# Designing a minibinder for an Acinetobacter spore coat protein U domain

The target is the spore coat protein U domain-containing protein from Acinetobacter.

Target sequence: MKILIKTAIVSAVLFGSGFTQAATTTASIPMGVEVPRSCTLSNVSSSIVVPEDGSEATGRFTMNCNVDVYNFYITTDSLEAGNLSLQSTNGVKLPLQINQTYMFNSVAYGNILLSASNRQWSANGILPIGAPIDAILKFKLINSTTVTTPAGVYIDTFRVNVNY

Starting binder sequence: DDDPEDVDAEILEYDEDNGIYLVQVRLPDLPDDQDAQFIFFRRPPDDDDNVEGTVDLRDADNNVVGRVRLIIDPDGDIVLVEYTPA

Backbone model:
């Protein structure tokens, strides 16, 4: 098709030639945000009273991480000292059992007795379905107290560590 | 020698609905062969290939002692366990 510039144009707009126009001008402004790596602990039991009769007491904490790969472990002061127990000021020890269960996405996993060798955990790729993680910890004396158990207060301290 | 060492790995649980494995890894050649690690390991939905994960292993004092690489096939079997000491 001719550029009918014909027209008569008197106007010499030019030119005559049809243009196949593909000219484009672009400016680009990059934008973004950085979200820092984070793991937080919440819903941490304030204290745990372990029954004398050998029944279970429940302790809890919640981990909420925004990273795909992290590790965690639980421990106690008595476990670090070599034997999981509640201990009196006179050094009398009541052997203690701690069971670990971790729940996420309404499914419970583990049921693992705590020991020096059974405490290291890792999460790999669970973020889409598994944050937060709720820990459900069951504490009990291995043997109930007796009429010969010395009077006193028997204590230990529970700790959770998360590395990310 | 940088060759991977033998380690013992076992799938303890598998949640098929969410694609979650709970894997136990043991390092029998460490001075304390009681050092076990429990790994939550995810298979993405609609993934019918091998899945691979790598995690640091830690001793009872929380020191990194090495890294394990795991591959689980579509049938839910561990087909590779590769331990690289730190």
């Amino acid at each position: 098709m001719k550029i009918l510039i014909k027209t008569a144009i008197v106007s010499a707009v030019l030119f005559g030639s049809g243009f196949t126009q593909a000219a484009t001008t672009t400016a680009s402004i990059p934008m973004g945000v950085e979200v820092p790596r984070s793991c937080t602990l919440s819903n941490v039991s304030s204290s745990i009273v372990v029954p004398e009769d050998g029944s279970e007491a429940t302790g809890r904490f919640t981990m909420n991480c925004n990273v795909d790969v992290y590790n965690f472990y639980i421990t106690t002061d008595s476990l670090e000292a070599g034997n999981l127990s509640l201990q009196s000021t006179n050094g009398v020890k009541l052997p203690l059992q701690i069971n670990q269960t971790y729940m996420f996405n309404s499914v419970a996993y583990g049921n693992i007795l705590l020991s020096a060798s059974n405490r290291q955990w890792s999460a790999n790729g669970i973020l889409p379905i598994g944050a937060p993680i709720d820990a459900i910890l069951k504490f009990k004396l291995i043997n109930s107290t007796t009429v010969t158990t010395p009077a006193g207060v028997y204590i230990d301290t529970f700790r959770v560590n998360v590395n990310y | 020698d940088d060759d991977p060492e033998d380690v013992d790995a076992e799938i303890l649980e598998y949640d098929e609905d969410n694609g979650i494995y709970l894997v136990q890894v043991r390092l029998p050649d460490l001075p304390d062969d009681q050092d076990a690690q429990f790994i939550f390991f995810r298979r993405p939905p609609d993934d019918d290939d091998n899945v691979e994960g790598t995690v640091d292993l830690r001793d009872a004092d929380n020191n990194v002692v090495g890294r394990v690489r795991l591959i689980i096939d579509p049938d839910g079997d561990i087909v590779l366990v590769e331990y690289t000491p730190a």

All structures and outcomes here are computed predictions about the interface, not measurements.

## The central strands and nearby loops

The first trial makes Leu22Arg and Gln34Glu. Binder Leu22 rests against target Trp121, and Gln34's backbone hydrogen-bonds to target Ser117. Is predicted binding tightened or loosened?

Greatly loosened, with no reliable pose in the model. Burying a charge beside the tryptophan may be responsible, though neither edit is tested alone.

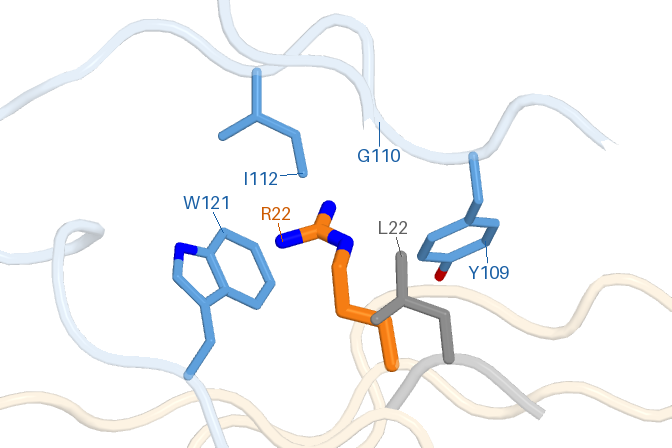
Leu22Arg near target Tyr109 and Trp121, with the old side chain gray, the new one orange and target residues blue. Here and below, any dashes link polar atoms that lie close in one sampled model; a bond that most other predictions lack is treated as absent in the text.

Binder Ala36 pairs backbones with target Ser117, while Phe40 nestles among target Phe104, Tyr109, Trp121 and Ile126. Is Ala36Ile with Phe40Leu predicted to be affinity-enhancing, affinity-reducing or neutral?

Affinity-reducing. Leu40 keeps its backbone bonds but no longer reaches target Phe104, and Ile36 loses its backbone pairing. Leucine probably fills this aromatic patch less well.

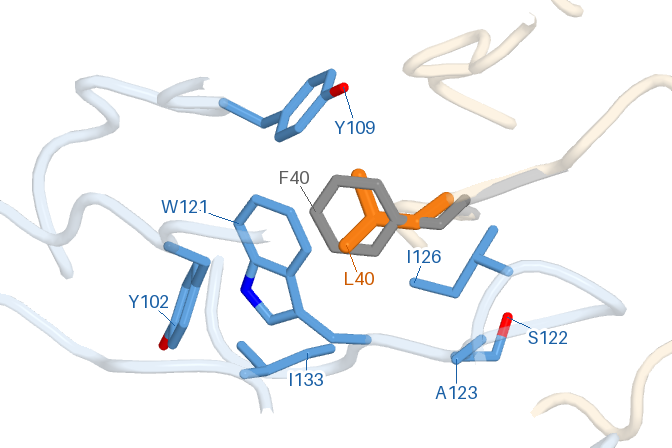
Phe40Leu among target Tyr109, Trp121 and Ile126.

Binder Phe38 touches target Ile112, Asn118 and Trp121, and Arg42 lies on target Ile126 and Ile129. With Phe38Asn and Arg42Lys, would the modelled binder hold on more firmly?

No, about as firmly as before. Asn38 retains the backbone bonds to target Gln120 and Ser122 and hydrogen-bonds to Asn118, perhaps offsetting lost packing. Lys42 keeps only target Ile126.

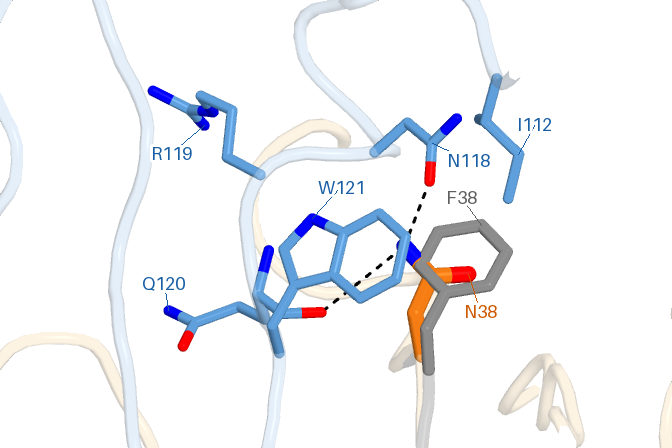
Phe38Asn beside target Ile112, Asn118 and Trp121.

Binder Glu13 hydrogen-bonds to the backbone of target Gly110, and Asn62 leans on target Tyr73. Do Glu13Gln and Asn62Asp tighten or loosen predicted binding?

Seemingly neither. Gln13 keeps that bond, adds one to target Ala108's backbone and touches Tyr109, while Asp62 stays on target Tyr73. The added contacts bring no evident benefit in this pairing.

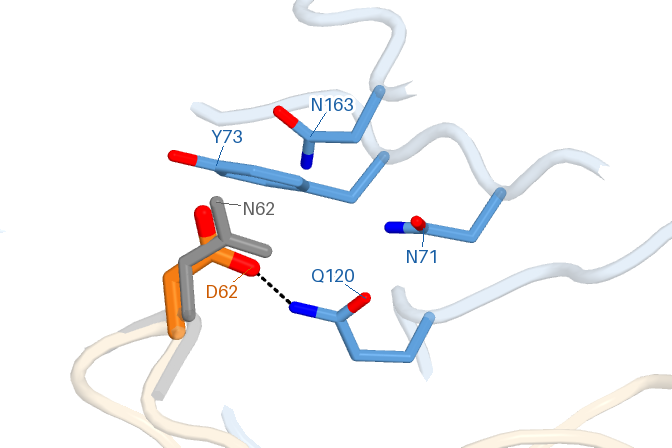
Asn62Asp near target Asn71, Tyr73 and Asn163.

## Around target Tyr109

Binder Ile20 sits among target Phe104, Tyr109, Ile126 and Ile129, sharing both isoleucines with binder Arg42. Should Ile20Ala with Arg42Val enhance, reduce or preserve computed affinity?

It reduces it sharply, leaving no dependable pose. Shortening both side chains probably strips too much cover from one hydrophobic patch.

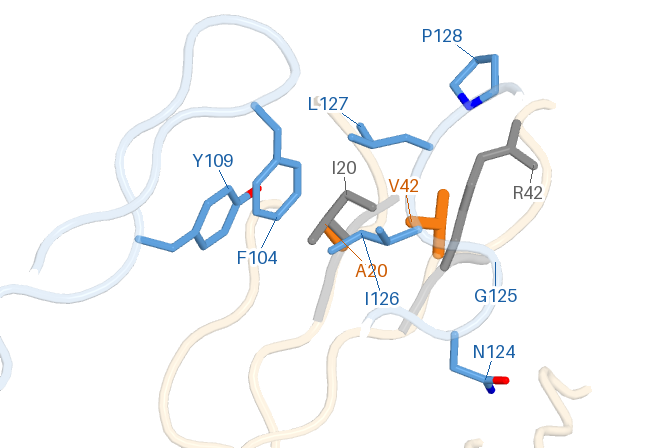
Ile20Ala and Arg42Val near target Phe104, Tyr109 and Ile126.

Binder Asp15 touches and hydrogen-bonds to target Tyr109, next to Glu13's bond with target Gly110. Would Glu13Trp and Asp15Lys give a firmer predicted hold?

No, a far weaker one, and the binder cannot be placed with confidence. A bulky ring and a reversed charge replace two hydrogen-bond acceptors, which may unseat this strand.

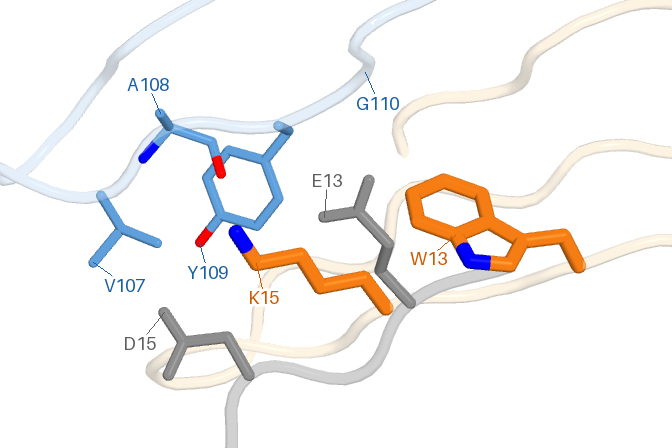
Glu13Trp and Asp15Lys, laid onto the earlier design's pose, beside target Tyr109 and Gly110.

Glu13Arg and Leu22Ser replace the binder's partners for target Gly110 and Trp121, respectively. Does modelled binding tighten or loosen?

It loosens greatly. Arg13 lies against target Val107 and Tyr109 without the Gly110 bond, and Ser22 loses target Trp121. A new salt bridge from binder Asp33 to target Arg119 does not compensate. Both polar replacements of Leu22 have fared badly, suggesting that this position needs a hydrophobic side chain.

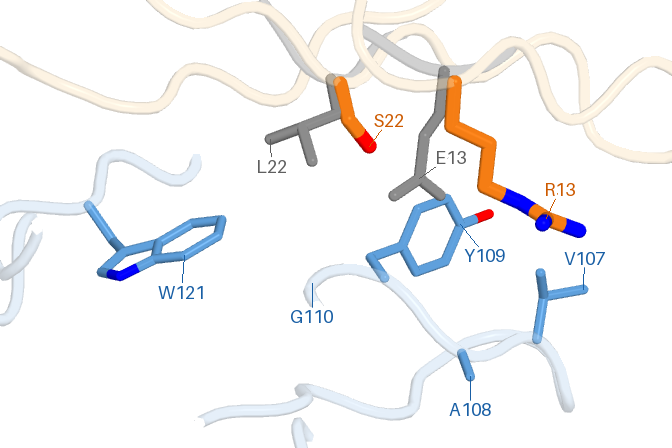
Glu13Arg and Leu22Ser with target Val107, Tyr109 and Trp121.

## The loops and the binder's fourth strand

Binder Arg58 stretches across target Asn71 and Asn163, while Asp61 sits near the like-charged target Glu80. Is Arg58Thr with Asp61Tyr expected to be affinity-enhancing, affinity-reducing or neutral?

Affinity-reducing. Thr58 hydrogen-bonds to target Gln120 instead, and Tyr61 only grazes target Arg119. Losing arginine's reach may outweigh any relief from repulsion.

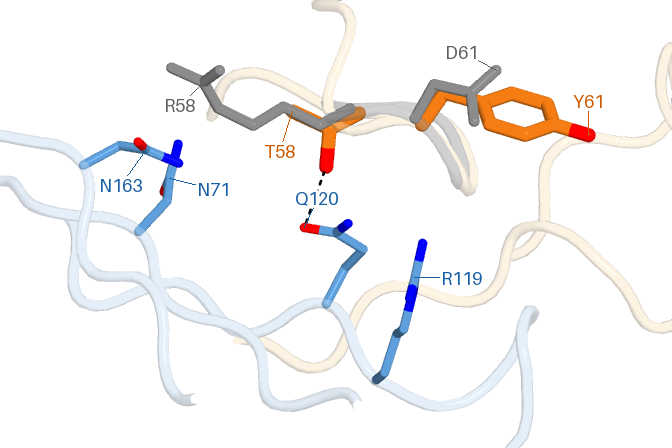
Arg58Thr and Asp61Tyr with target Asn71, Arg119, Gln120 and Asn163.

Binder Leu12 has no lasting contact, whereas Asn18 hydrogen-bonds to target Asn105 and touches Ile129. With Leu12Met and Asn18Arg, would the predicted grip be firmer?

No, about the same. Met12 just brushes target Ile112, and Arg18 bonds to target Asn105's backbone while trading Ile129 for Val107, apparently an even exchange.

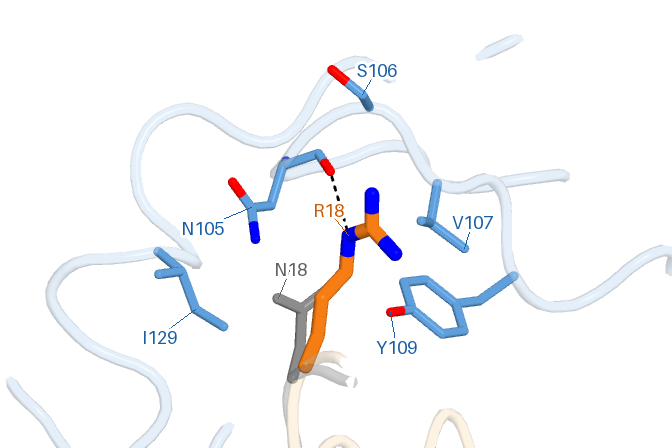
Asn18Arg near target Asn105, Val107 and Ile129.

The starting binder is still the best design so far, with Asn18 on target Asn105 and Ile129, and Ala36 paired with target Ser117. Do Asn18Thr and Ala36Ile tighten or loosen computed binding?

They tighten it, by the look of it, and both are carried forward. Thr18 touches target Val107 and hydrogen-bonds to Tyr109, which loses binder Asp15 but gains a bond to binder Ile20's backbone. Ile36 keeps its pairing and now also rests on target Ser117. Either the rearranged bonds or the added packing could explain the gain.

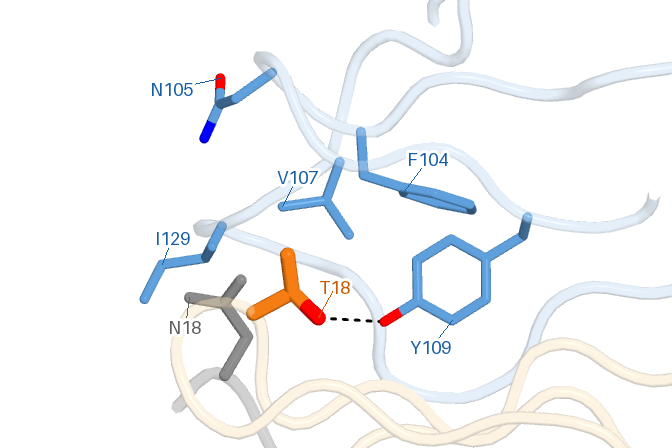
Asn18Thr beside target Asn105, Val107 and Tyr109.

## The binder's first strand and the target's strands

In the best design so far, Glu13 touches target Tyr109 and bonds to Gly110, while Arg58 bonds to target Asn71 and touches Asn163. Does Glu13Ala with Arg58Lys enhance, reduce or preserve predicted affinity?

It reduces it. Ala13 and Lys58 still touch target Tyr109 and Asn71, respectively, but both hydrogen bonds and the Asn163 contact disappear, plausibly explaining the drop.

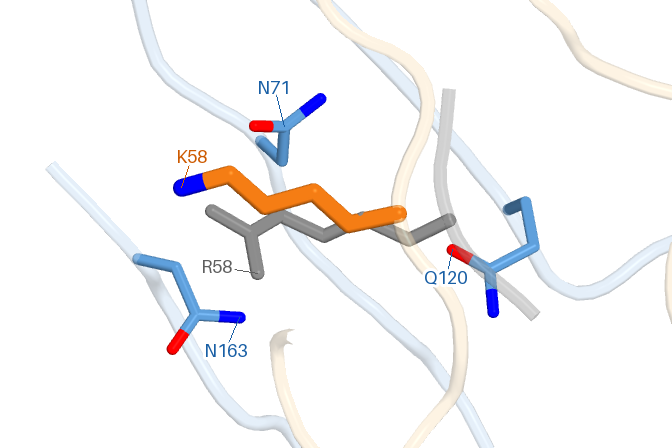
Arg58Lys with target Asn71, Gln120 and Asn163.

Binder Thr54 bonds through its backbone to target Asn124, and Glu13 engages target Tyr109 and Gly110. Would Glu13Ser and Thr54Ile make the modelled binder hold more firmly?

No, much less firmly. Ser13 and Ile54 make only glancing contact, and binder Ile20 loses its bond to target Tyr109. Serine may be too short, while isoleucine may disturb the local backbone.

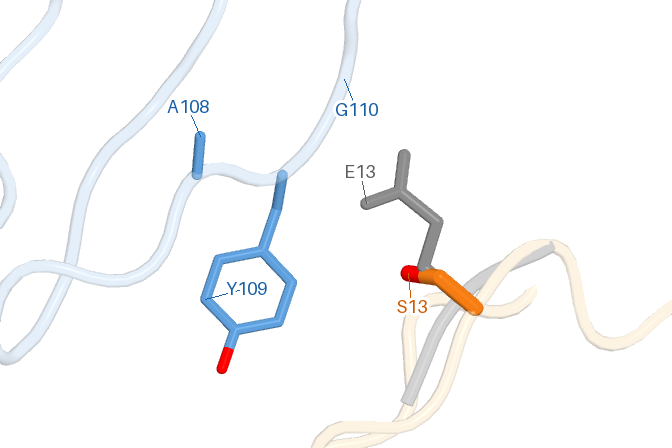
Glu13Ser beside target Ala108, Tyr109 and Gly110.

Binder Gln37 lies against target Gln120, and Glu13 still meets target Tyr109 and Gly110. With Glu13Gln and Gln37Asn, is predicted binding tightened or loosened?

Tightened, it appears, and both edits join the best design so far. Gln13 bonds to target Ala108's backbone and stays on Tyr109, while Asn37 scarcely meets target Gln120. Unlike charged glutamate, glutamine can donate a hydrogen bond to a backbone carbonyl. Yet Glu13Gln brought no gain alongside Asn62Asp, so it cannot take sole credit.

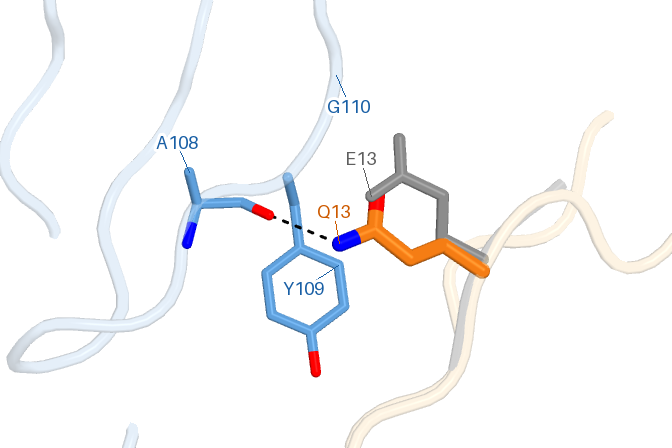
Glu13Gln beside target Ala108, Tyr109 and Gly110.

## Along target Ser117 to Ser122

Binder Gln34 and Ile39 now only skim target Ser117 and Ser122, respectively. Is Gln34Leu with Ile39Thr computed to be affinity-enhancing, affinity-reducing or neutral?

Strongly affinity-reducing. Leu34 settles on target Ser117 and Thr39 hydrogen-bonds to target Ser122, so the local contacts do not explain it. Losses elsewhere may matter, including binder Ile20's bond to target Tyr109 and binder Phe40's contact with target Phe72.

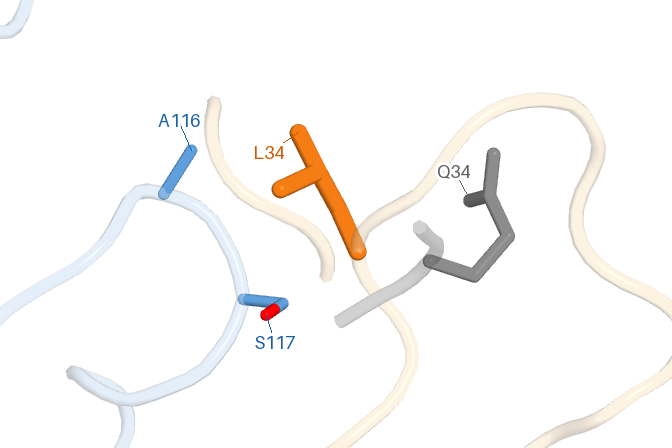
Gln34Leu near target Ala116 and Ser117.

Binder Asn37 lightly touches target Gln120. Its neighbor Phe38 covers target Ile112, Asn118 and Trp121 and pairs backbones with Gln120 and Ser122. Would Asn37Leu and Phe38Ile strengthen the predicted hold?

No, they weaken it greatly, and the pose shifts. Leu37 meets target Trp121, while Ile38 keeps only target Ile112. Since Asn38 preserved the backbone bonds and was tolerated, broken strand pairing seems a likelier cause than the missing ring alone.

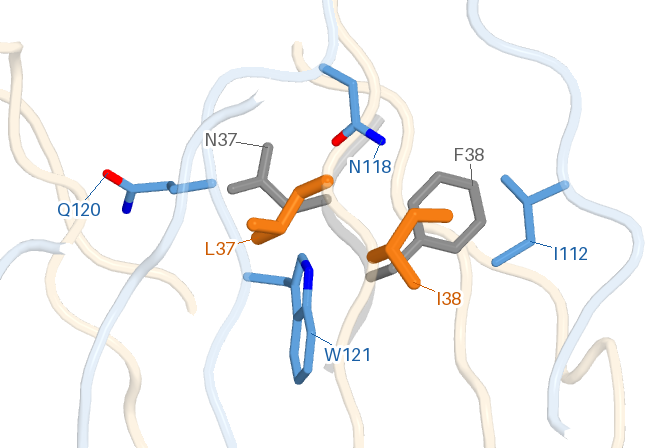
Asn37Leu and Phe38Ile with target Ile112, Asn118, Gln120 and Trp121.

## What the target wants from a binder

The best design overall carries Glu13Gln, Asn18Thr, Ala36Ile and Gln37Asn: DDDPEDVDAEILQYDEDTGIYLVQVRLPDLPDDQDINFIFFRRPPDDDDNVEGTVDLRDADNNVVGRVRLIIDPDGDIVLVEYTPA

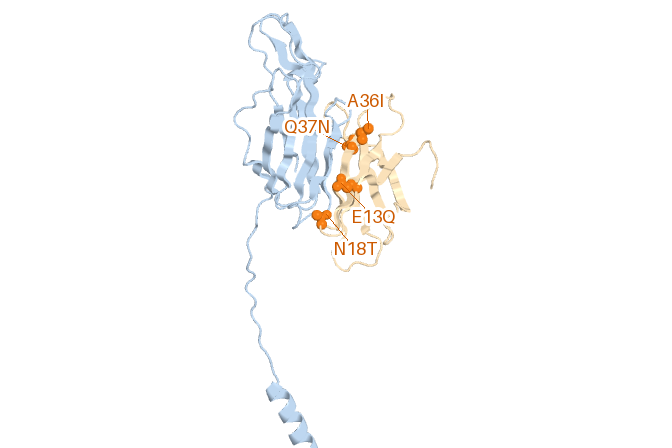
The final complex, with the target pale blue, the binder pale orange and side chains that differ from the start as orange spheres.

The predictions favor a binder strand whose positions 36, 38 and 40 pair backbones with target Ser117, Gln120, Ser122 and Asn124. Beside it, they favor large hydrophobic side chains, Ile20, Leu22 and Phe40, over the target patch of Phe104, Tyr109, Trp121 and Ile126. Binder position 38 accepts phenylalanine or asparagine, and position 42 a long arginine or lysine.

At the edges, the models prefer Gln13 bonding to the target's backbone, Thr18 bonding to target Tyr109, and Arg58 reaching target Asn71. They disfavor polar residues at binder position 22, smaller ones at 20, 40 or 58, replacements at 13 that give up its hydrogen bond, and anything that breaks the strand pairing. Because every trial combines two edits, these single-position preferences remain inferences.